# Designing a nanobody against a DUF1844 domain-containing protein

The target, a DUF1844 domain-containing protein from the Cyanobacteriota/Melainabacteria group: MRNDSDTNIAVPIAQDRLQGLEQELLAAETKYGLQSGEAGLALMALVEFLQTRPGNEERIKRLNERIDEIYEIYKAACEE

The starting nanobody, numbered sequentially like the target: QVQLQESGGGLVQPGGSLRLSCAASGRTDGILAMSWFRQAPGKEREFVATAIVPGDATFYADSVQGRFTVSRDNAKNTVYLQMNSLKPEDTAVYYCAIRRRTSSGIILTYWGQGTQVTVSS

A model of the two together, with the target as the first chain:
């Protein structure tokens, strides 16, 4: 039933989810560039996940700065 | 609170076309991206296409590149997905998703209810 503990399963699944999101970000950066929209989407997904976990405040801040940099590139291109 | 209203799904023959729409209402400040995802039976939800806000920058999954076009209506918070050259493997429930940054800096994803697209002879 639940005696196998959602806590035990949740910890390995959370680590796998984080690793998967980090790999998707790396893949997007490698294939499309650090300032690409694809990297921006992967950054947003990673930040959203990290927001659900304690202890990531500084990492979230730096990732949001990267998102903002990418956003400003697209905003500037729109204003041309 | 963001509300998403999707429309445009249906049954179409291989090679056909459909146009999906998703209108966002409610708290629409801070939208960063308006995206389409899909989920076929027995599979995980997968990314299809996105439009970055502001502007017209668009991005696609490799499996739909060249066949699908995402666009936005400048006057509305509405995103569209034009699907051309449809194949049976495109059969799925298609979901609209919006990523929004709140005034406190939190990124949240809002999901629509989904619209069924079936590509079949």
């Amino acid at each position: 039933m639940r005696n196998d503990s959602d806590t035990n399963i949740a910890v390995p699944i959370a680590q796998d989810r984080l690793q998967g999101l980090e790999q998707e970000l790396l893949a997007a950066e490698t294939k499309y560039g650090l300032q690409s929209g694809e990297a921006g989407l992967a950054l947003m997904a990673l930040v959203e996940f990290l927001q659900t976990r304690p202890g990531n405040e500084e990492r979230i801040k730096r990732l949001n700065e990267r998102i903002d940099e990418i956003y400003e590139i697209y905003k500037a291109a729109c204003e041309e | 609170q963001v509300q998403l209203q999707e429309s445009g799904g249906g049954l179409v023959q291989p090679g056909g076309s459909l146009r999906l729409s998703c209108a966002a209402s409610g708290r629409t400040d801070g939208i960063l991206a308006m995206s389409w995802f899909r989920q076929a039976p027995g599979k995980e939800r997968e990314f299809v296409a996105t439009a970055i806000v502001p502007g017209d920058a668009t991005f696609y999954a490799d499996s739909v590149q060249g066949r699908f076009t995402v666009s936005r209506d400048n006057a509305k918070n509405t995103v569209y997905l034009q699907m051309n050259s449809l194949k049976p493997e495109d059969t799925a429930v298609y979901y609209c998703a919006i990523r929004r940054r709140t005034s406190s800096g939190i990124i949240l994803t809002y999901w629509g209810q989904g619209t069924q697209v079936t590509v079949s002879s």

All structures, and all verdicts on whether a mutation helps, harms or preserves binding, are computed rather than measured.

## Variant 1

What does Phe59→Leu/Arg101→Phe/Ile107→Val do to the starting nanobody, our first reference? It gives a much poorer predicted binder, with no reliable placement on the target. In the reference, CDR3's Arg101 forms a salt bridge with target Asp68 and a hydrogen bond with Asn64. Phenylalanine can make neither, and the other mutations shrink hydrophobic contact residues.

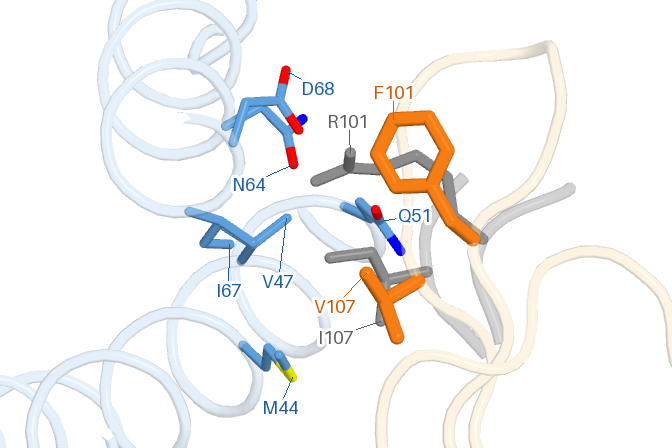
Ile107→Val and Arg101→Phe overlaid on the reference pose, with old side chains gray, new ones orange and target residues, including Met44 and Asp68, blue. Dashes in these pictures mark polar contacts in a single prediction; the text follows the consensus of the predictions, so the two can differ.

## Variant 2

How does Ile31→Thr/Leu32→Lys/Arg101→Gly/Thr109→Pro fare? This is a far poorer predicted binder, and its pose is uncertain. Lysine brings charge to a CDR1 position that rested against target Met44 and Tyr71. Glycine cannot form Arg101's salt bridge, and proline lacks the hydrogen-bond donors Thr109 offers target Glu48.

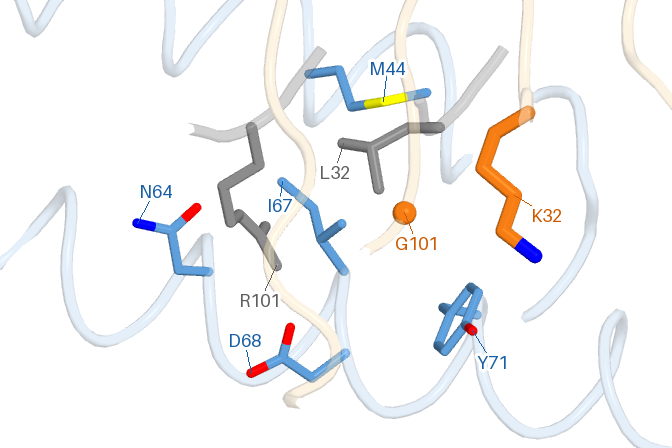
Leu32→Lys and Arg101→Gly, with target Met44, Asp68 and Tyr71.

## Variant 3

What follows from Arg99→Phe/Gly105→Ala/Ile106→Ser/Ile107→Gln, all in CDR3? A poorer predicted binder results, without a dependable pose. The reference's Ile106 leans on target Gln51, and its Ile107 on Met44 and Val47. Polar replacements may cover this surface less well.

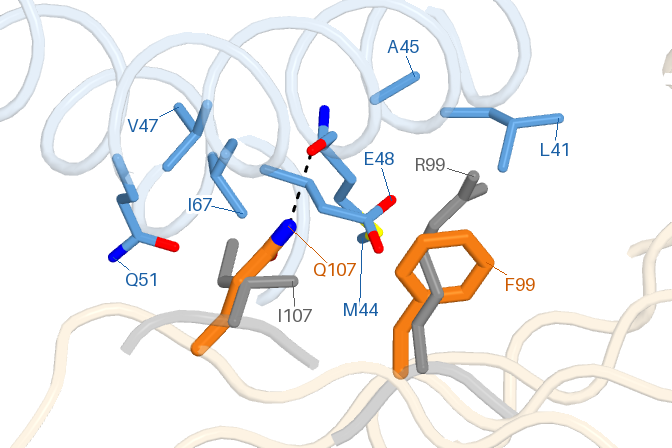
Ile107→Gln and Arg99→Phe, with target Met44, Ala45 and Val47.

## Variant 4

Is Phe59→Leu/Arg101→His/Ile106→Leu an improvement? No, it is a poorer predicted binder whose placement is unclear. Leucine lacks the flat ring that CDR2's Phe59 lays against target Gly37, Glu38 and Tyr74. Histidine, short and mostly neutral, probably cannot replace arginine opposite target Asp68.

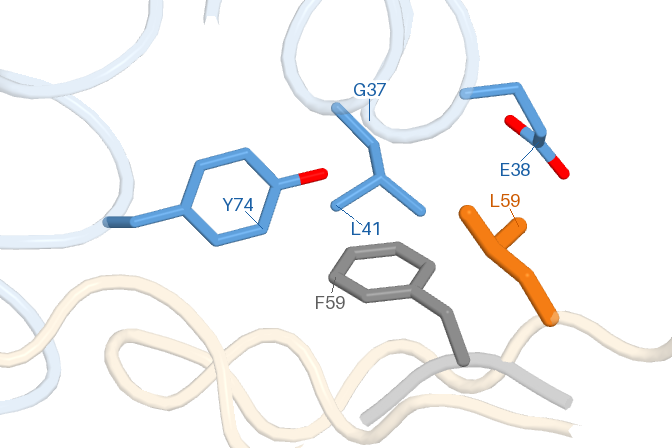
Phe59→Leu, with target Gly37, Glu38 and Tyr74.

## Variant 5

Where does Pro54→Glu/Phe59→Pro/Arg99→Tyr/Leu108→Arg lead? It leads to a much poorer predicted binder with an unresolved pose. The reference's Pro54 meets target Tyr71 and Lys75, while Arg99 lies along Met44 and Ala45. Both are replaced, and proline at 59 may also distort the binder's backbone.

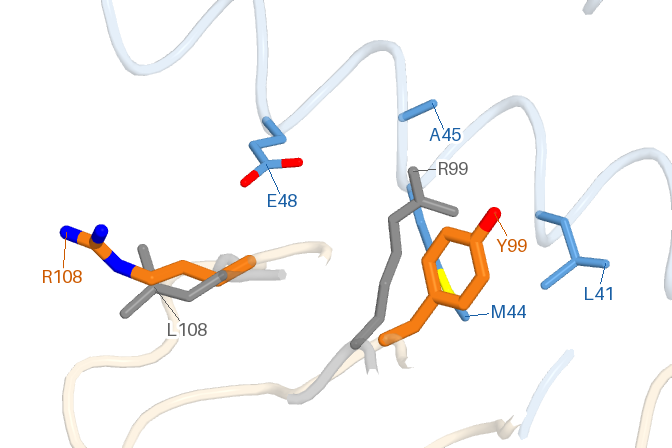
Arg99→Tyr and Leu108→Arg, with target Met44, Ala45 and Glu48.

## Variant 6

And Met34→Ala/Val53→Leu/Thr109→Ile? The variant is a poorer predicted binder and cannot be positioned reliably. Binder Met34 and Val53 had little or no target contact, whereas Thr109 bonded to target Glu48 through both backbone and side chain. Isoleucine's lack of a hydroxyl is a plausible cause.

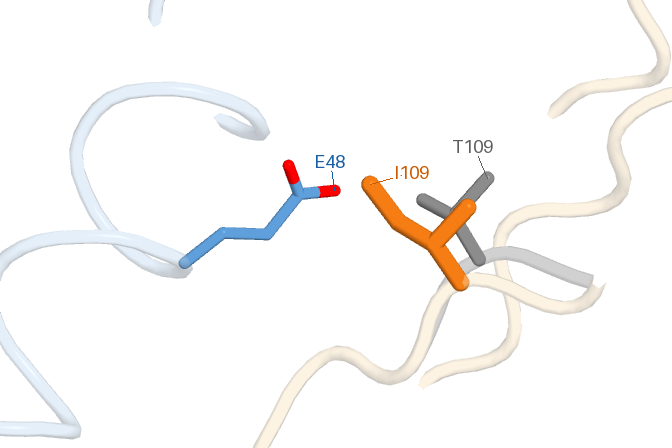
Thr109→Ile, with target Glu48.

## Variant 7

What comes of Leu32→Ile/Gly105→Asp/Ile107→Leu/Leu108→Asn? It is a poorer predicted binder than the reference. Binder positions 32 and 107 keep their partners, including target Met44, while 105 and 108 stay peripheral. Binder Arg99 loses touch with target Ala45, but the contacts do not clearly explain the decline.

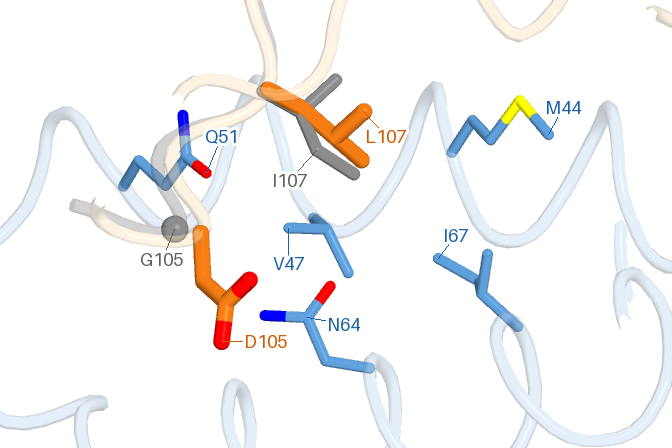
Ile107→Leu and Gly105→Asp, with target Met44, Val47 and Asn64.

## Variant 8

How does Leu32→Ile/Ile107→Leu/Leu108→Asn/Thr109→Asn compare? It is a far poorer predicted binder, with no trustworthy pose. Variant 7 shares three of these mutations and retains a pose, so suspicion falls on Asn109. Though polar, asparagine may not reproduce threonine's bonding geometry with target Glu48.

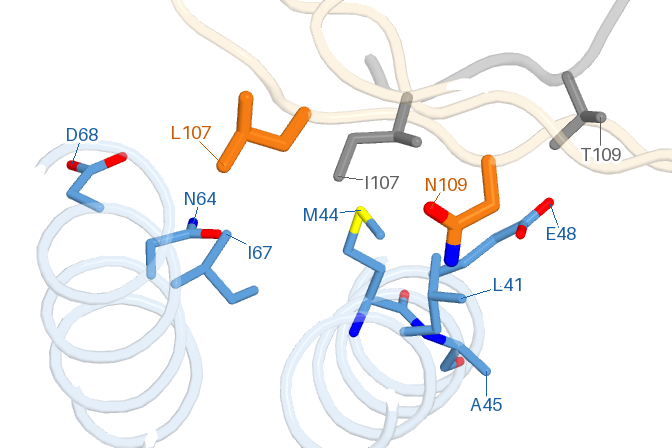
Ile107→Leu and Thr109→Asn, with target Met44 and Glu48.

## Variant 9

What happens with Val53→Trp/Arg101→Lys/Ile107→Val? A much poorer predicted binder emerges, its placement uncertain. Lysine keeps the charge but may not span target Asn64 and Asp68 as arginine does. Valine offers target Met44 less surface, and tryptophan adds bulk to CDR2; their effects cannot be separated.

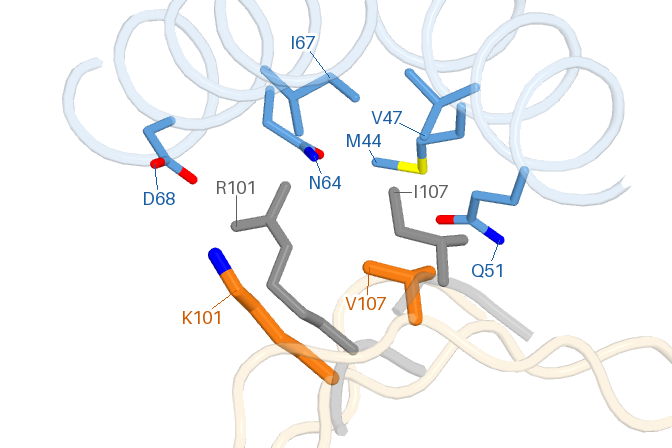
Ile107→Val and Arg101→Lys overlaid on the reference pose, with target Met44, Asn64 and Asp68.

## Variant 10

What does Leu32→Val/Ile106→Tyr/Ile107→Phe bring? It yields a much better predicted binder and becomes the reference. Phe107 keeps Ile107's contacts with target Met44, Val47 and Gln51 and extends to Glu48 and Ile67. Tyr106 additionally reaches target Ile60, and binder Gly105 gains a backbone hydrogen bond to Asn64.

Val32 gives up target Tyr71, and Arg99 gives up Ala45. The aromatic rings probably compensate by covering more hydrophobic surface, although no mutation is tested alone.

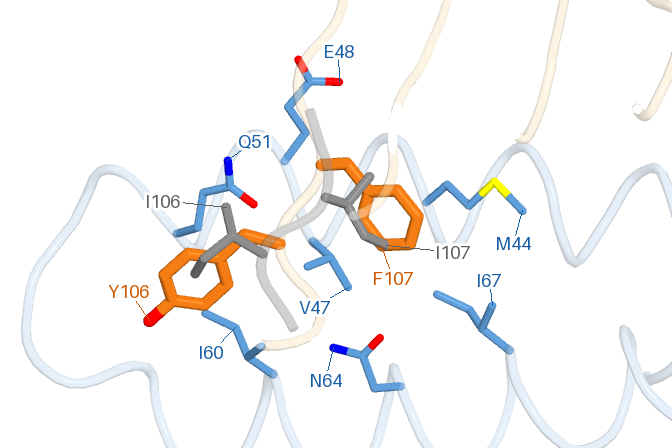
Ile107→Phe and Ile106→Tyr, with target Met44, Val47, Ile60 and Ile67.

## Variant 11

Does Thr50→Pro/Pro54→Lys/Phe59→Tyr/Phe107→Ala help? No, this is a far poorer predicted binder, lacking a credible pose. Alanine strips away the ring that covered target Met44, Val47 and Ile67. Proline may also disturb the strand where binder Thr50 meets target Leu41.

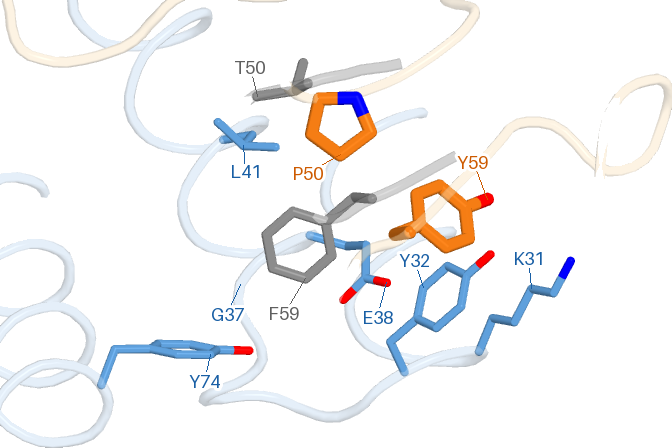
Phe59→Tyr and Thr50→Pro overlaid on the reference pose, with target Gly37, Leu41 and Tyr74.

## Variant 12

What about Ile52→Tyr/Arg99→Leu/Gly105→Ile? These make a much poorer predicted binder of uncertain placement. Leucine cannot keep the salt bridge that Arg99 now forms with target Glu48. Bulkier residues at 52 and 105 could crowd target Leu41 and Asn64, respectively.

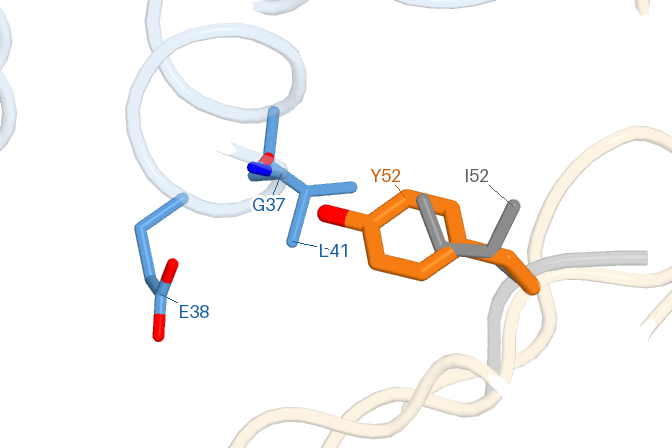
Ile52→Tyr overlaid on the reference pose, with target Gly37, Glu38 and Leu41.

## Variant 13

What is the effect of Val32→Leu/Tyr106→Ile/Phe107→Ile/Thr109→Ile? The result is a far poorer predicted binder. Three mutations restore starting residues, and contacts with target Ile60 and Ile67 disappear. Ile109 only grazes target Glu48, without threonine's hydrogen bonds. Lost hydrophobic coverage and lost polar anchoring probably both matter.

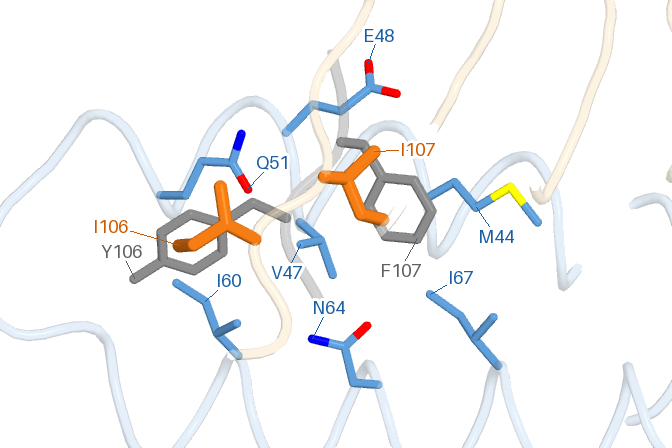
Phe107→Ile and Tyr106→Ile, with target Met44, Ile60 and Ile67.

## Variant 14

How does Ile52→Met/Val53→Trp/Tyr106→Lys/Leu108→Trp perform? It is a better predicted binder and takes over as the reference. Where Val53 made no lasting contact, Trp53 nestles against target Met44, Ile70, Tyr71 and Tyr74. Met52 adds target Gly37 to its Leu41 contact, while Trp108 stays peripheral.

Lys106 keeps target Gln51 but loses Ile60; Phe59 lets go of Leu41, and Phe107 of Glu48. Trp53's broad hydrophobic contact plausibly outweighs these losses. Its presence in variant 9 suggests that any benefit depends on the accompanying residues.

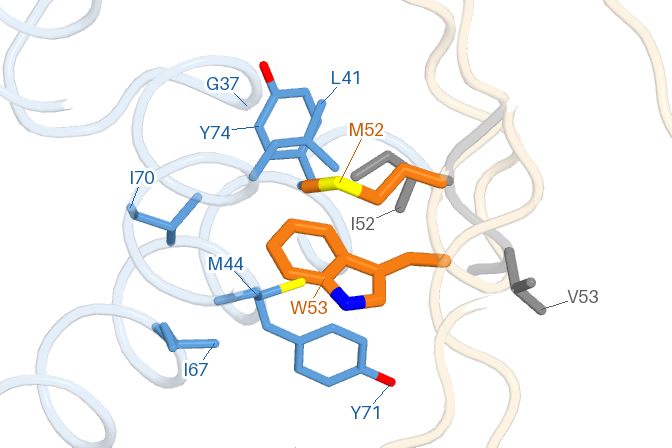
Val53→Trp and Ile52→Met, with target Leu41, Ile70, Tyr71 and Tyr74.

## Variant 15

Where does Ala33→Phe/Phe59→Met/Phe107→Lys leave the design? It becomes a much poorer predicted binder, with no dependable pose. Two interface rings vanish, and lysine brings charge to the position facing target Met44, Val47 and Ile67. Phe33 may also crowd target Leu41, which alanine merely brushed.

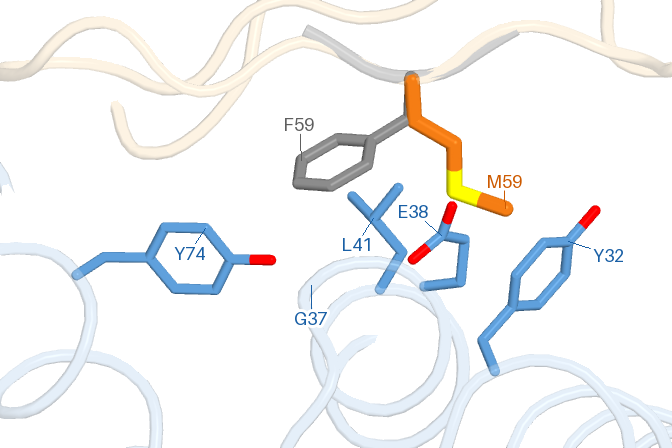
Phe59→Met overlaid on the reference pose, with target Gly37, Glu38 and Tyr74.

## Variant 16

What results from Gly55→Ser/Arg101→Asn/Lys106→Arg/Phe107→Trp? This is a far poorer predicted binder whose pose is unsettled. Asparagine cannot form Arg101's salt bridge with target Asp68. Tryptophan may be too large for Phe107's site, but the accompanying mutations leave that open.

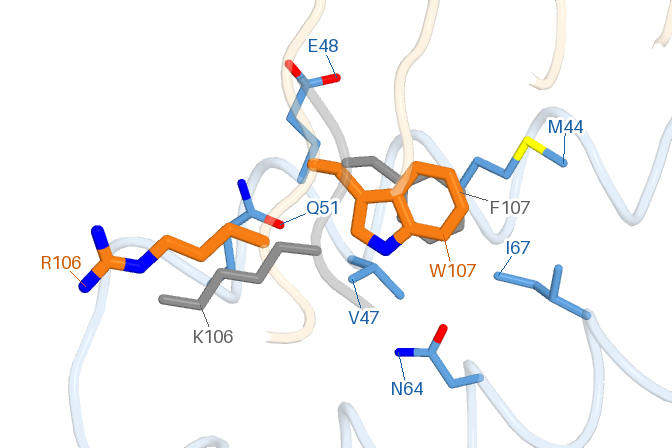
Phe107→Trp and Lys106→Arg overlaid on the reference pose, with target Met44, Gln51 and Ile67.

## Variant 17

How does Gly55→Leu/Phe59→Ile/Gly105→Asp turn out? It is a much poorer predicted binder. Leu55 gains contact with target Tyr71, Tyr74, Lys75 and Cys78, and Asp105 keeps the backbone bond to Asn64. However, Ile59 trades target Tyr74 for Leu41, and Trp53 loses Met44 and Tyr71. The new contacts may come at the expense of more valuable ones.

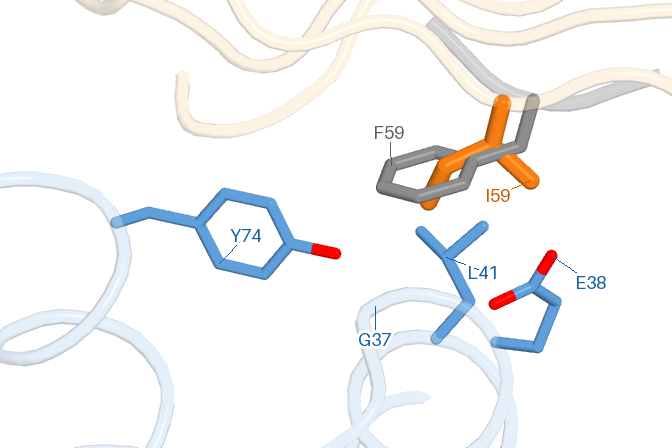
Phe59→Ile, with target Gly37, Leu41 and Tyr74.

## Variant 18

What does Arg99→Met/Gly105→Asn/Phe107→Asn do? It produces a far poorer predicted binder that cannot be placed with confidence. Methionine lacks the charge for Arg99's salt bridge with target Glu48. Small, polar Asn107 seems ill suited to target Met44, Val47 and Ile67.

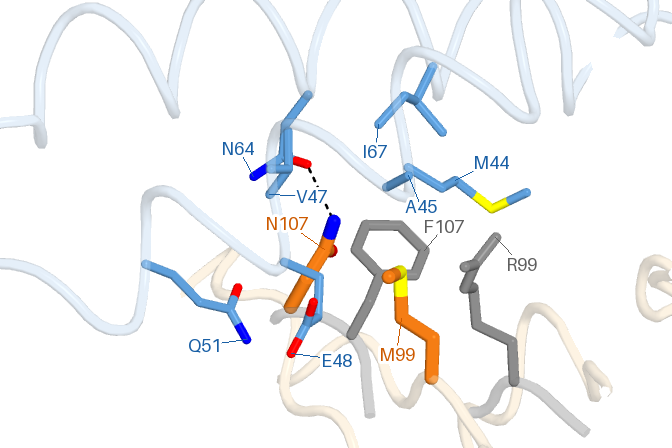
Phe107→Asn and Arg99→Met, with target Met44, Glu48 and Ile67.

## The resulting design

Variant 14 is the best overall, a much better predicted binder than the start, with a confidently modelled interface. It carries Leu32→Val/Ile52→Met/Val53→Trp/Ile106→Lys/Ile107→Phe/Leu108→Trp.

Its sequence: QVQLQESGGGLVQPGGSLRLSCAASGRTDGIVAMSWFRQAPGKEREFVATAMWPGDATFYADSVQGRFTVSRDNAKNTVYLQMNSLKPEDTAVYYCAIRRRTSSGKFWTYWGQGTQVTVSS

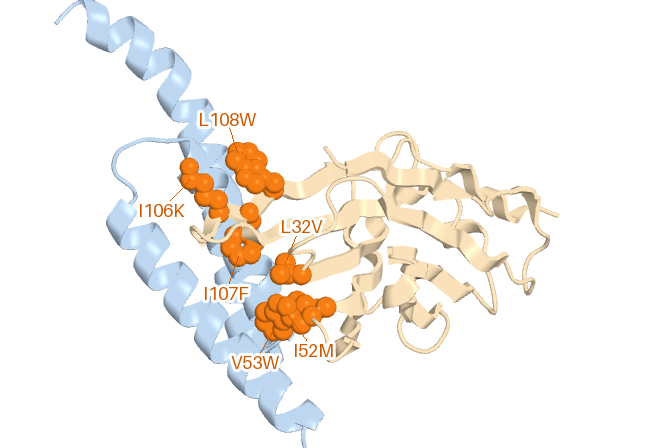
The final complex, with the target pale blue, the binder pale orange and side chains that differ from the start as orange spheres.

## What this target wants

The predictions favor aromatic rings against the target's helices: Phe107 on Met44, Val47 and Ile67; Trp53 on Met44, Ile70, Tyr71 and Tyr74; and Phe59 on Gly37, Glu38 and Tyr74. Binder Val32, Thr50 and Met52 complete the coverage of target Met44 and Leu41.

Around these, they favor matched polar partners: binder Arg101 for target Asn64 and Asp68, Arg99 and Thr109 for Glu48, and framework Asp62 for Lys31. The binder's backbone at 105 and 107 bonds to target Asn64 and Gln51. Position 106 appears more tolerant, holding tyrosine or lysine in the improved designs.

The predictions disfavor small or polar residues at binder position 107, and replacing Phe59, Arg99, Arg101, Gly105 or Thr109. Because mutations always come in groups, these preferences remain inferences.